A helical stretch rich in lysine and arginine, a short loop and the helices flanking that loop form the surface this nanobody covers. The target is an HTH deoR-type domain-containing protein from the Parcubacteria group.

Target: MKANAAKQNRKQKKLEKILGLLNTKGKITNDEVEKLLHVSDATATRYLSALEKEGRIRQVGKTGAGVVYTKV

Starting nanobody: DVQLVESGGGVVQPGGSLRLSCVASGYSVSYLEMGWYRQAPGKEREKVAHIDDDGFTDYADSAKGRFTISRDESKNTVYLQMNSLRPEDTAAYYCRAYNDVSSRLYWGQGTLVTVSS

Backbone model:
């Protein structure tokens, strides 16, 4: 229970770092999340998907180069 | 501070296997973003595998299906099991850890893997 809560708190802090970067830049990419958090592109995508599922960000651009995320 | 010590490198024939170990001290591997990177002479260091602090794993295309990253929290160790080794896997292999609380990145000293007949 406490170990699970501690891990959830750490994940939430990582998500807040992404939102903070987004607030500064207006839009962000998967690569920028990778550099911010020092994670793989798959992990960065998982975090961005979590924020999108929570309604906090939205994806702009569906295919090809130039997929970005903006605030909702 | 986190210290990382790699071991398990060596010389192996094509098709062989090796298991690399990265023993961490100073912090629990359960709370680190950890991965294996490699660098062949004259090439850039490249990601091979990653395990995040909640246990999710990811692999470079060159490693998928042959390499497995895993974590043993009781030994505070991260492993890279390398199967079906090829000459192009020859490189220095480095363990990397990132602590998101301190915003610090740590590298091990590297362990050499040579795949040759």

All structures and outcomes here are computed, and none is confirmed by experiment. Numbering runs sequentially along each chain, with no antibody scheme. Swaps are always in the binder, and each trial is compared with the reference, the best design so far.

Q: What happens with S30K in CDR1 plus D53H and D58Y in CDR2?

A: The variant ranks lower and is dropped. In the reference, S30 grazes target K7, D53 forms a salt bridge with target K14, and D58 rests on target S40. The variant cannot be placed reliably. Removing acids and adding lysine may suit this basic surface poorly.

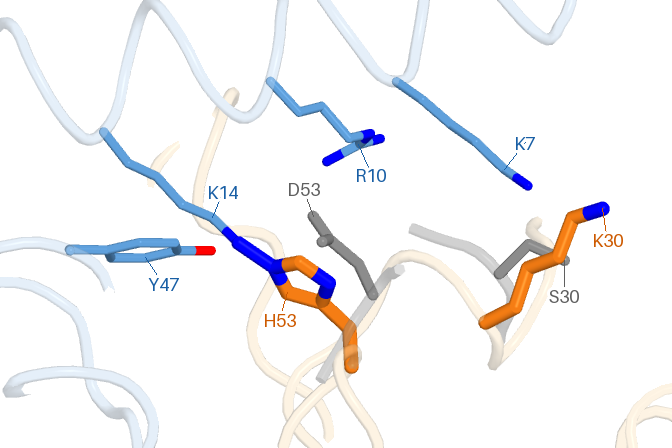
D53H and S30K near target K7, R10 and K14, with old side chains gray, new ones orange and target residues blue. Dashes in these pictures mark polar contacts in a single prediction; the text counts only contacts that most of the models share.

Q: How do Y27W in CDR1 and F56L in CDR2 fare?

A: Predicted binding is about the same, so the reference stays. Tryptophan, like tyrosine, only brushes target R10. Leucine keeps phenylalanine's contact with target R46 and also reaches target A42, suggesting that position 56 does not need a ring.

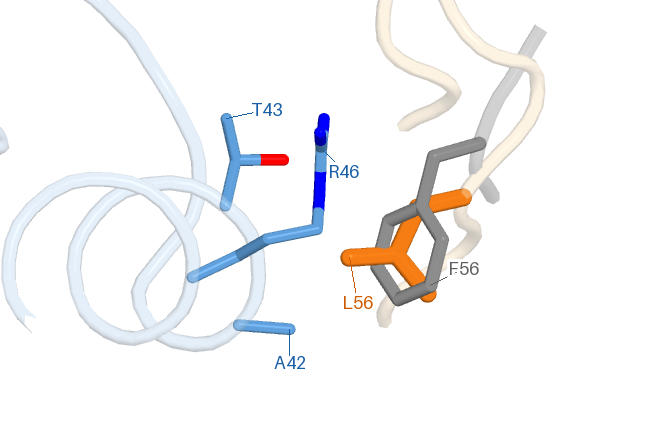
F56L beside target A42, T43 and R46.

Q: What does D53S do alone?

A: It is computed to be favorable and enters the reference. Serine replaces the salt bridge to target K14 with a hydrogen bond, and the backbone bond to target K7 goes. Binder F56 gains contact with target A42, and binder D58 bonds to the backbone of target D41. A small neutral residue may let this acidic loop settle better.

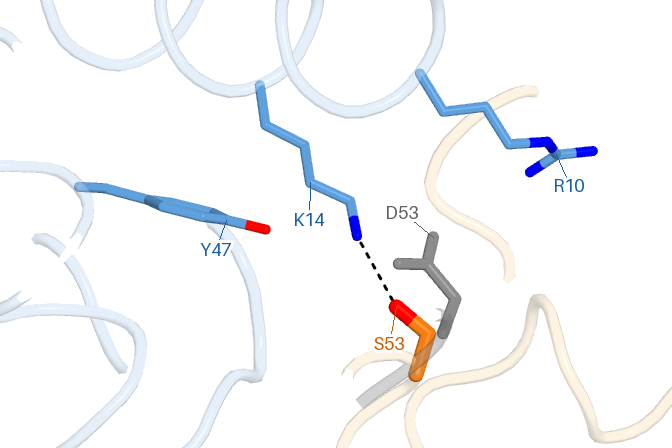
D53S with target R10, K14 and Y47.

Q: What about F56D?

A: Predicted binding is much weaker, and the swap is discarded. The ring's packing against target A42 and R46 is given up, and no dependable pose emerges. An acid near arginine looks reasonable, but it might clash in charge with binder D54.

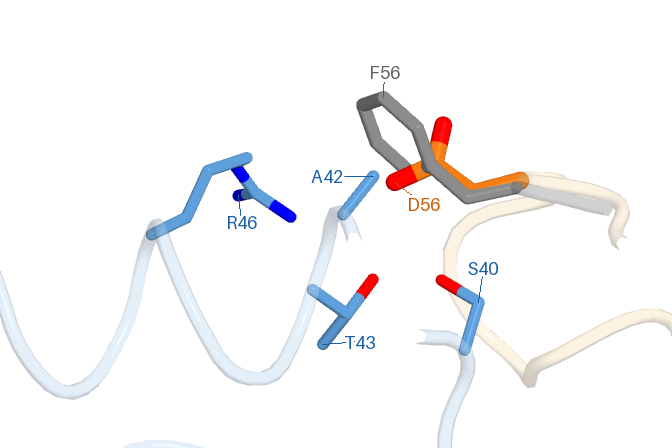
F56D, overlaid on the earlier pose, near target A42 and R46.

Q: How does CDR2 respond to D52N and F56Q?

A: This variant is far less likely to bind, by the model, and is set aside. D52 lies against target V39 and T43 and hydrogen-bonds to target S40 and T43. Asparagine has a similar shape but no charge and fewer acceptor atoms. With the F56 ring also gone and the pose uncertain, neither swap can be blamed alone.

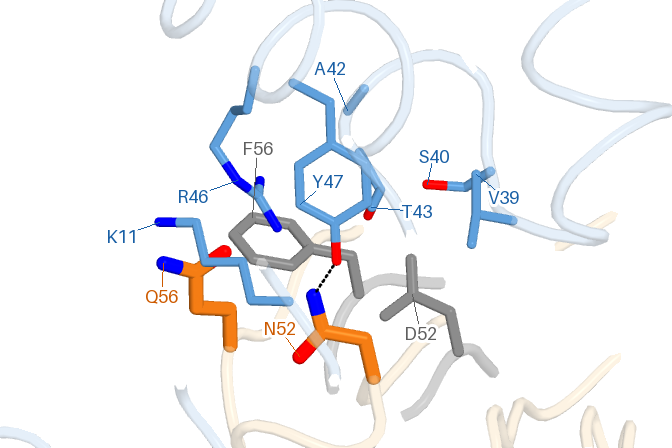
D52N and F56Q among target V39, S40, T43 and R46.

Q: And D52N with Y31F and D58Y?

A: The combination ranks far lower and is not kept. Y31, in CDR1, lies against target K7 and R10, while D58 touches target S40 and the D41 backbone. Again the model finds no convincing pose. The recurrence of D52N casts suspicion on it, without isolating it.

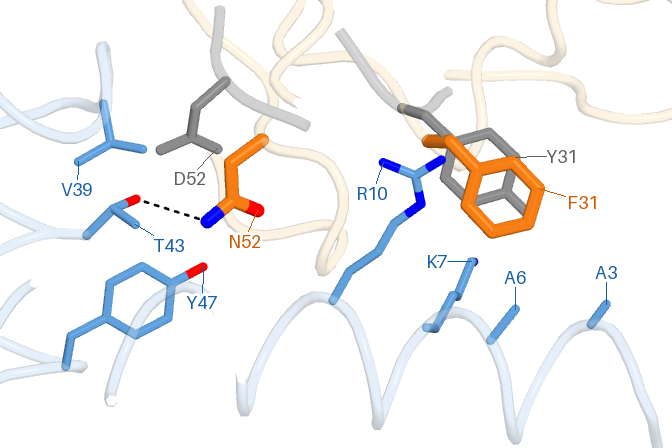
D52N and Y31F near target K7, R10, V39 and T43.

Q: What comes of F56T with S103G in CDR3?

A: The pair is computed to be unfavorable, leaving the reference in place. Threonine trades ring packing for hydrogen bonds to target T43 and R46, and glycine loses a faint touch on target K17. Bonds from binder D54 to target Y47 and binder R96 to target H38 disappear, perhaps outweighing the gains.

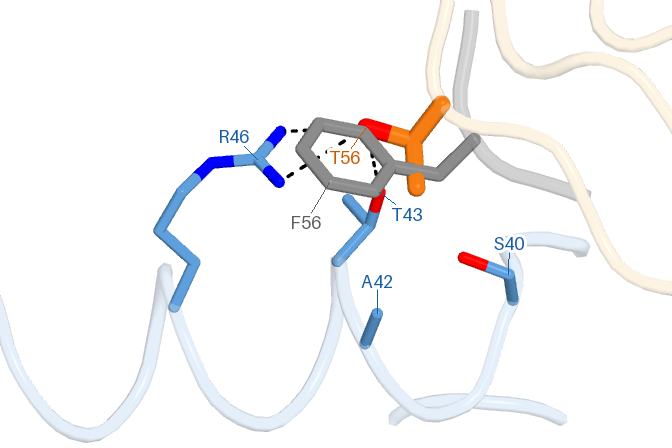
F56T facing target A42, T43 and R46.

Q: What if CDR3 takes N99D and D100G?

A: Predicted binding is much stronger, and both swaps join the reference. The salt bridge to target R10 moves from position 100 to 99, where asparagine made only a glancing contact. Glycine keeps the backbone bond to target K17, and binder Y98 gains one to the backbone of target L36. The acid may be better aimed and the loop freer to fit, though the two effects cannot be separated.

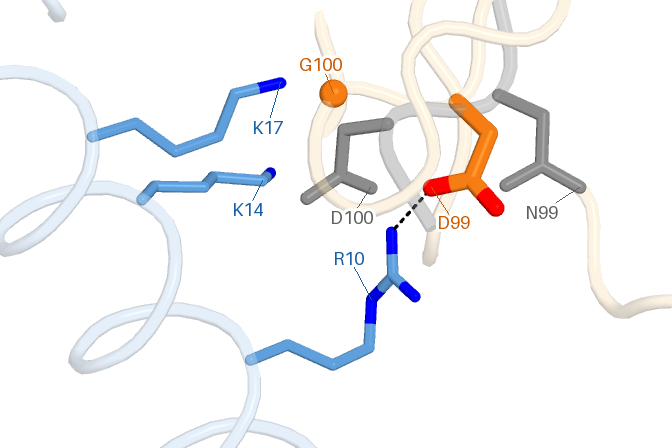
N99D and D100G with target R10, K14 and K17.

Q: Where do S28T, Y31L and S53D lead?

A: The variant ranks lower and is left behind. Position 28 makes no lasting contact either way, and leucine preserves tyrosine's contacts with target K7 and R10. D53 regains its salt bridge to target K14, but binder D52 loses touch with target V39 and the S40 backbone. This fits the earlier preference for serine at 53.

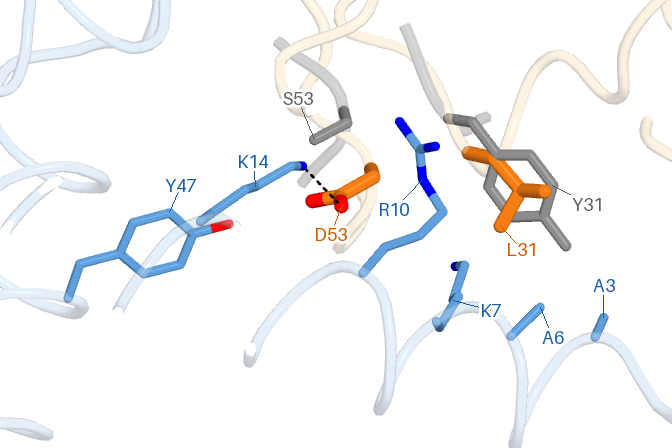
Y31L and S53D near target K7, R10 and K14.

Q: What is the effect of D52S, D54F and G100S?

A: They are computed to be strongly unfavorable, and none is retained. They remove the carboxylate that bonds to target S40 and T43, remove the acid paired with target R46, and add a side chain near target K17. No trustworthy pose remains to show which matters most.

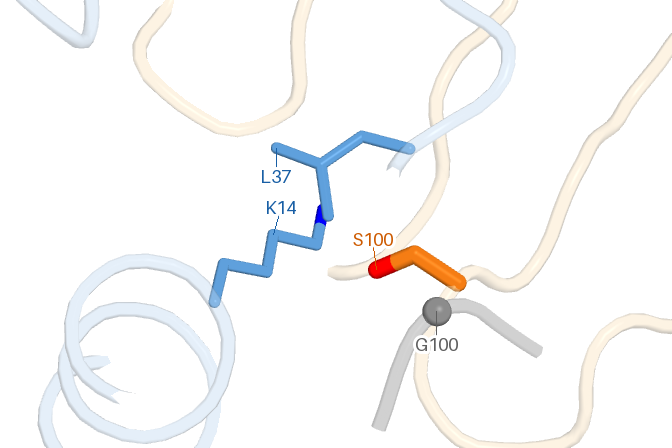
G100S beside target K14 and L37.

Q: How about F56I with G100Q?

A: The design ranks much lower, so the reference holds. Glutamine adds packing on target K14 and L37 and bonds to target K17 and the L37 backbone. Isoleucine leaves target A42 and only skims nearby residues. Binder D52 and Y98 lose their bonds to the target backbone, so the new contacts may come at the expense of the overall fit.

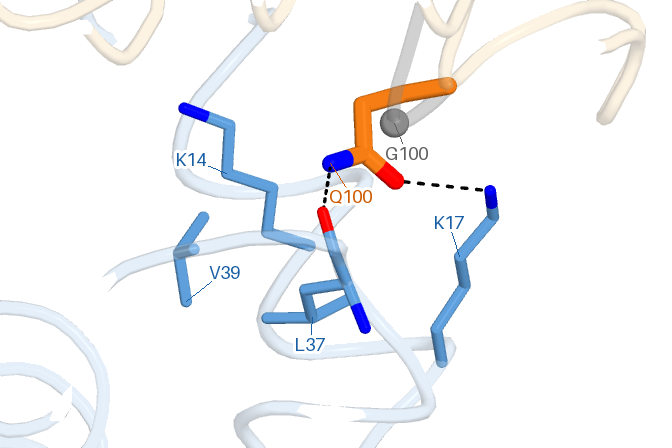
G100Q among target K14, K17, L37 and V39.

Q: Does Y27D matter?

A: The ranking is essentially unchanged, and Y27 stays. In this reference, tyrosine packs against and hydrogen-bonds to target R10, whereas aspartate hardly reaches it. That contact appears dispensable.

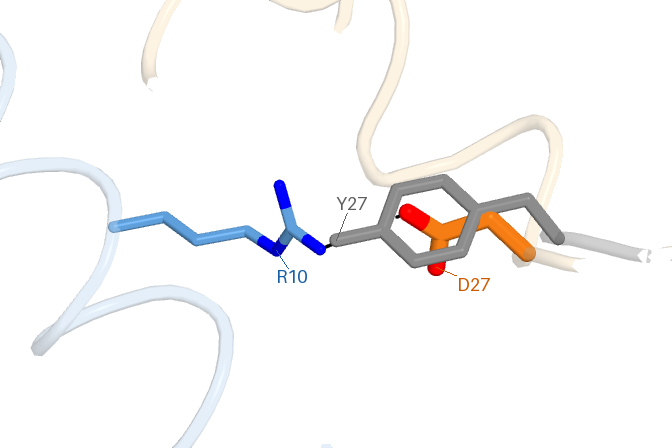
Y27D next to target R10.

Q: What do Y31L, D54E and F56D do together?

A: The result is more likely to bind, by the model, and becomes the reference. Leucine maintains the contacts with target K7 and R10. The longer E54 gives up the salt bridge to target R46 to pack against target T43 and Y47, hydrogen-bonding to the latter. D56 takes over that bridge and bonds to target T43. Since F56D alone ranked far lower earlier, it seems to depend on context, perhaps on E54 or the altered CDR3.

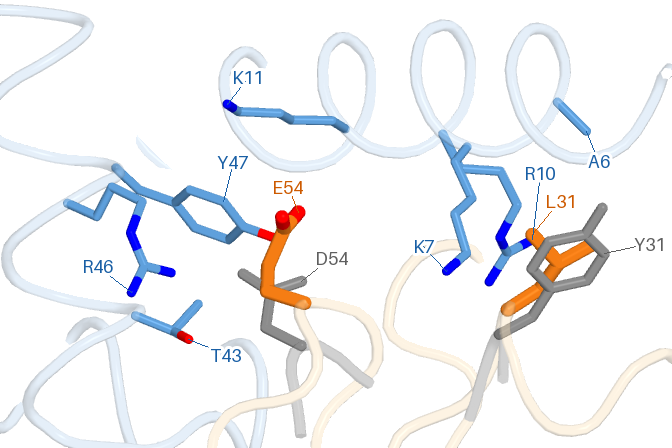
Y31L and D54E with target K7, R10, T43, R46 and Y47.

Q: What follows from D99G?

A: Predicted binding is far weaker, so D99 stays. Glycine cannot form the salt bridge to target R10, and the model no longer settles on a pose. This lone swap points to D99 as an anchor, although extra loop flexibility could contribute.

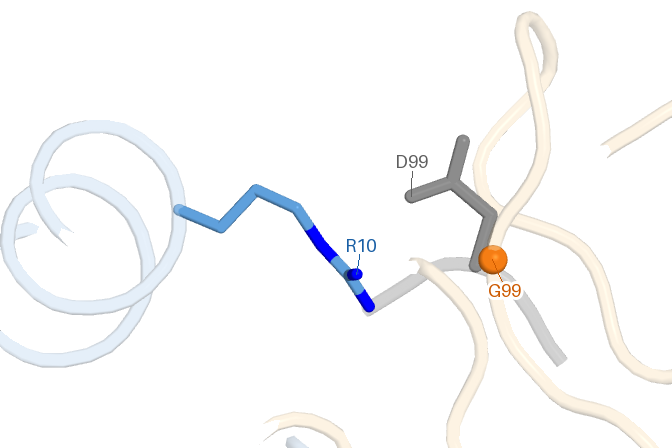
D99G near target R10.

Q: How do S53F and Y98H compare with the reference?

A: They rank lower and are not adopted. Phenylalanine lies against target K7, R10, K11 and K14 but cannot make serine's hydrogen bond. Histidine still packs against target L37 and H38, yet loses the bond to the L36 backbone. Added nonpolar contact apparently does not repay these losses.

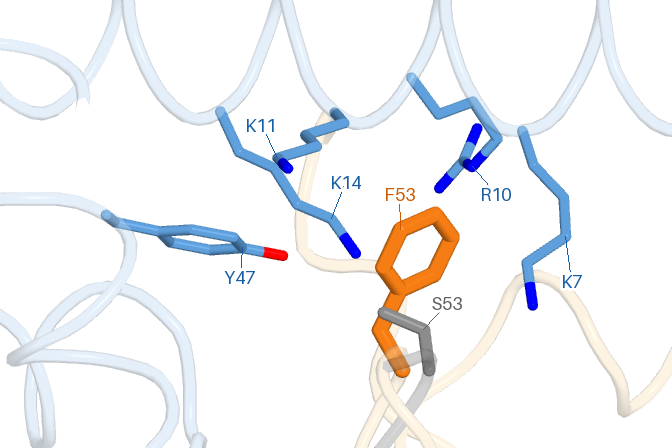
S53F among target K7, R10, K11 and K14.

Q: What happens when CDR1 takes L31Q and E33V?

A: Binding is far less likely, by the model, and the reference is unchanged. Glutamine still touches target R10, but its backbone bond there and the packing on target K7 are lost. Valine keeps contact with target H38 while forfeiting target V39 and the salt bridge to target K14. Either swap could be responsible.

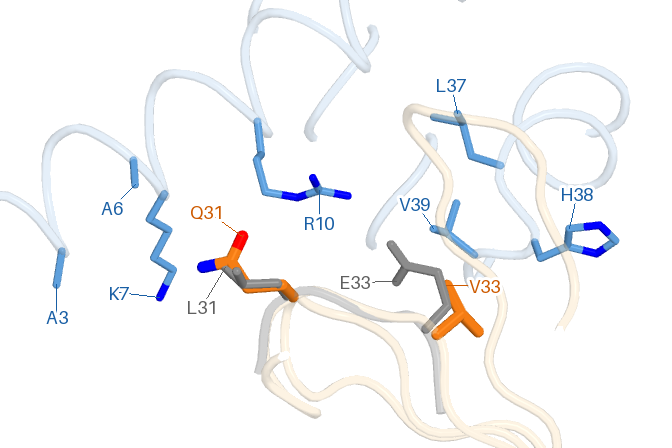
L31Q and E33V near target K7, R10, H38 and V39.

Q: What about S30Y, D52V and V101W?

A: The set is computed to be highly unfavorable and is rejected. S30 only grazes target K7, but valine cannot supply D52's hydrogen bonds, and tryptophan may be too large where V101 fits against target R10, K13 and K14. Without a credible pose, these remain guesses.

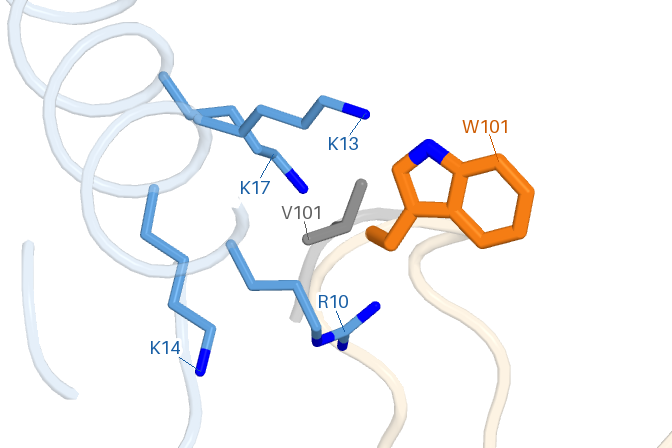
V101W, overlaid on the earlier pose, by target R10, K13, K14 and K17.

The best design carries Y31L, D53S, D54E, F56D, N99D and D100G. It ranks far higher than the start, with a confidently predicted interface.

Final nanobody: DVQLVESGGGVVQPGGSLRLSCVASGYSVSLLEMGWYRQAPGKEREKVAHIDSEGDTDYADSAKGRFTISRDESKNTVYLQMNSLRPEDTAAYYCRAYDGVSSRLYWGQGTLVTVSS

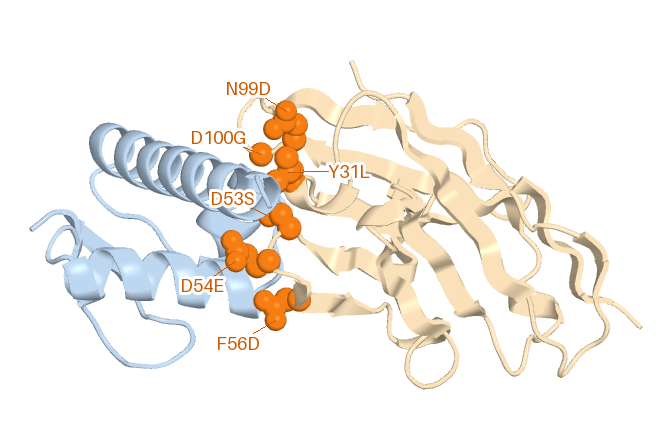
The final complex, with the target pale blue, the binder pale orange and changed side chains as orange spheres.

On this target, the predictions favor well-placed acids: binder D99 for target R10, E33 for target K14, and D52 for target S40 and T43. Binder E54 and D56 work in combination against target T43, R46 and Y47. D99 has the clearest individual support, while D52 and E33 were only changed alongside other residues.

Around those acids, the predictions favor a small polar serine at 53, glycine at 100, and tyrosine at 98 against target L36 to H38. Leucine or tyrosine at 31 and valine at 101 supply packing against the target's long basic side chains, while position 27 is tolerant. They argue against removing the anchoring acids, putting an acid or bulk at 53, or enlarging 100 and 101, though the evidence on bulk comes from combined swaps.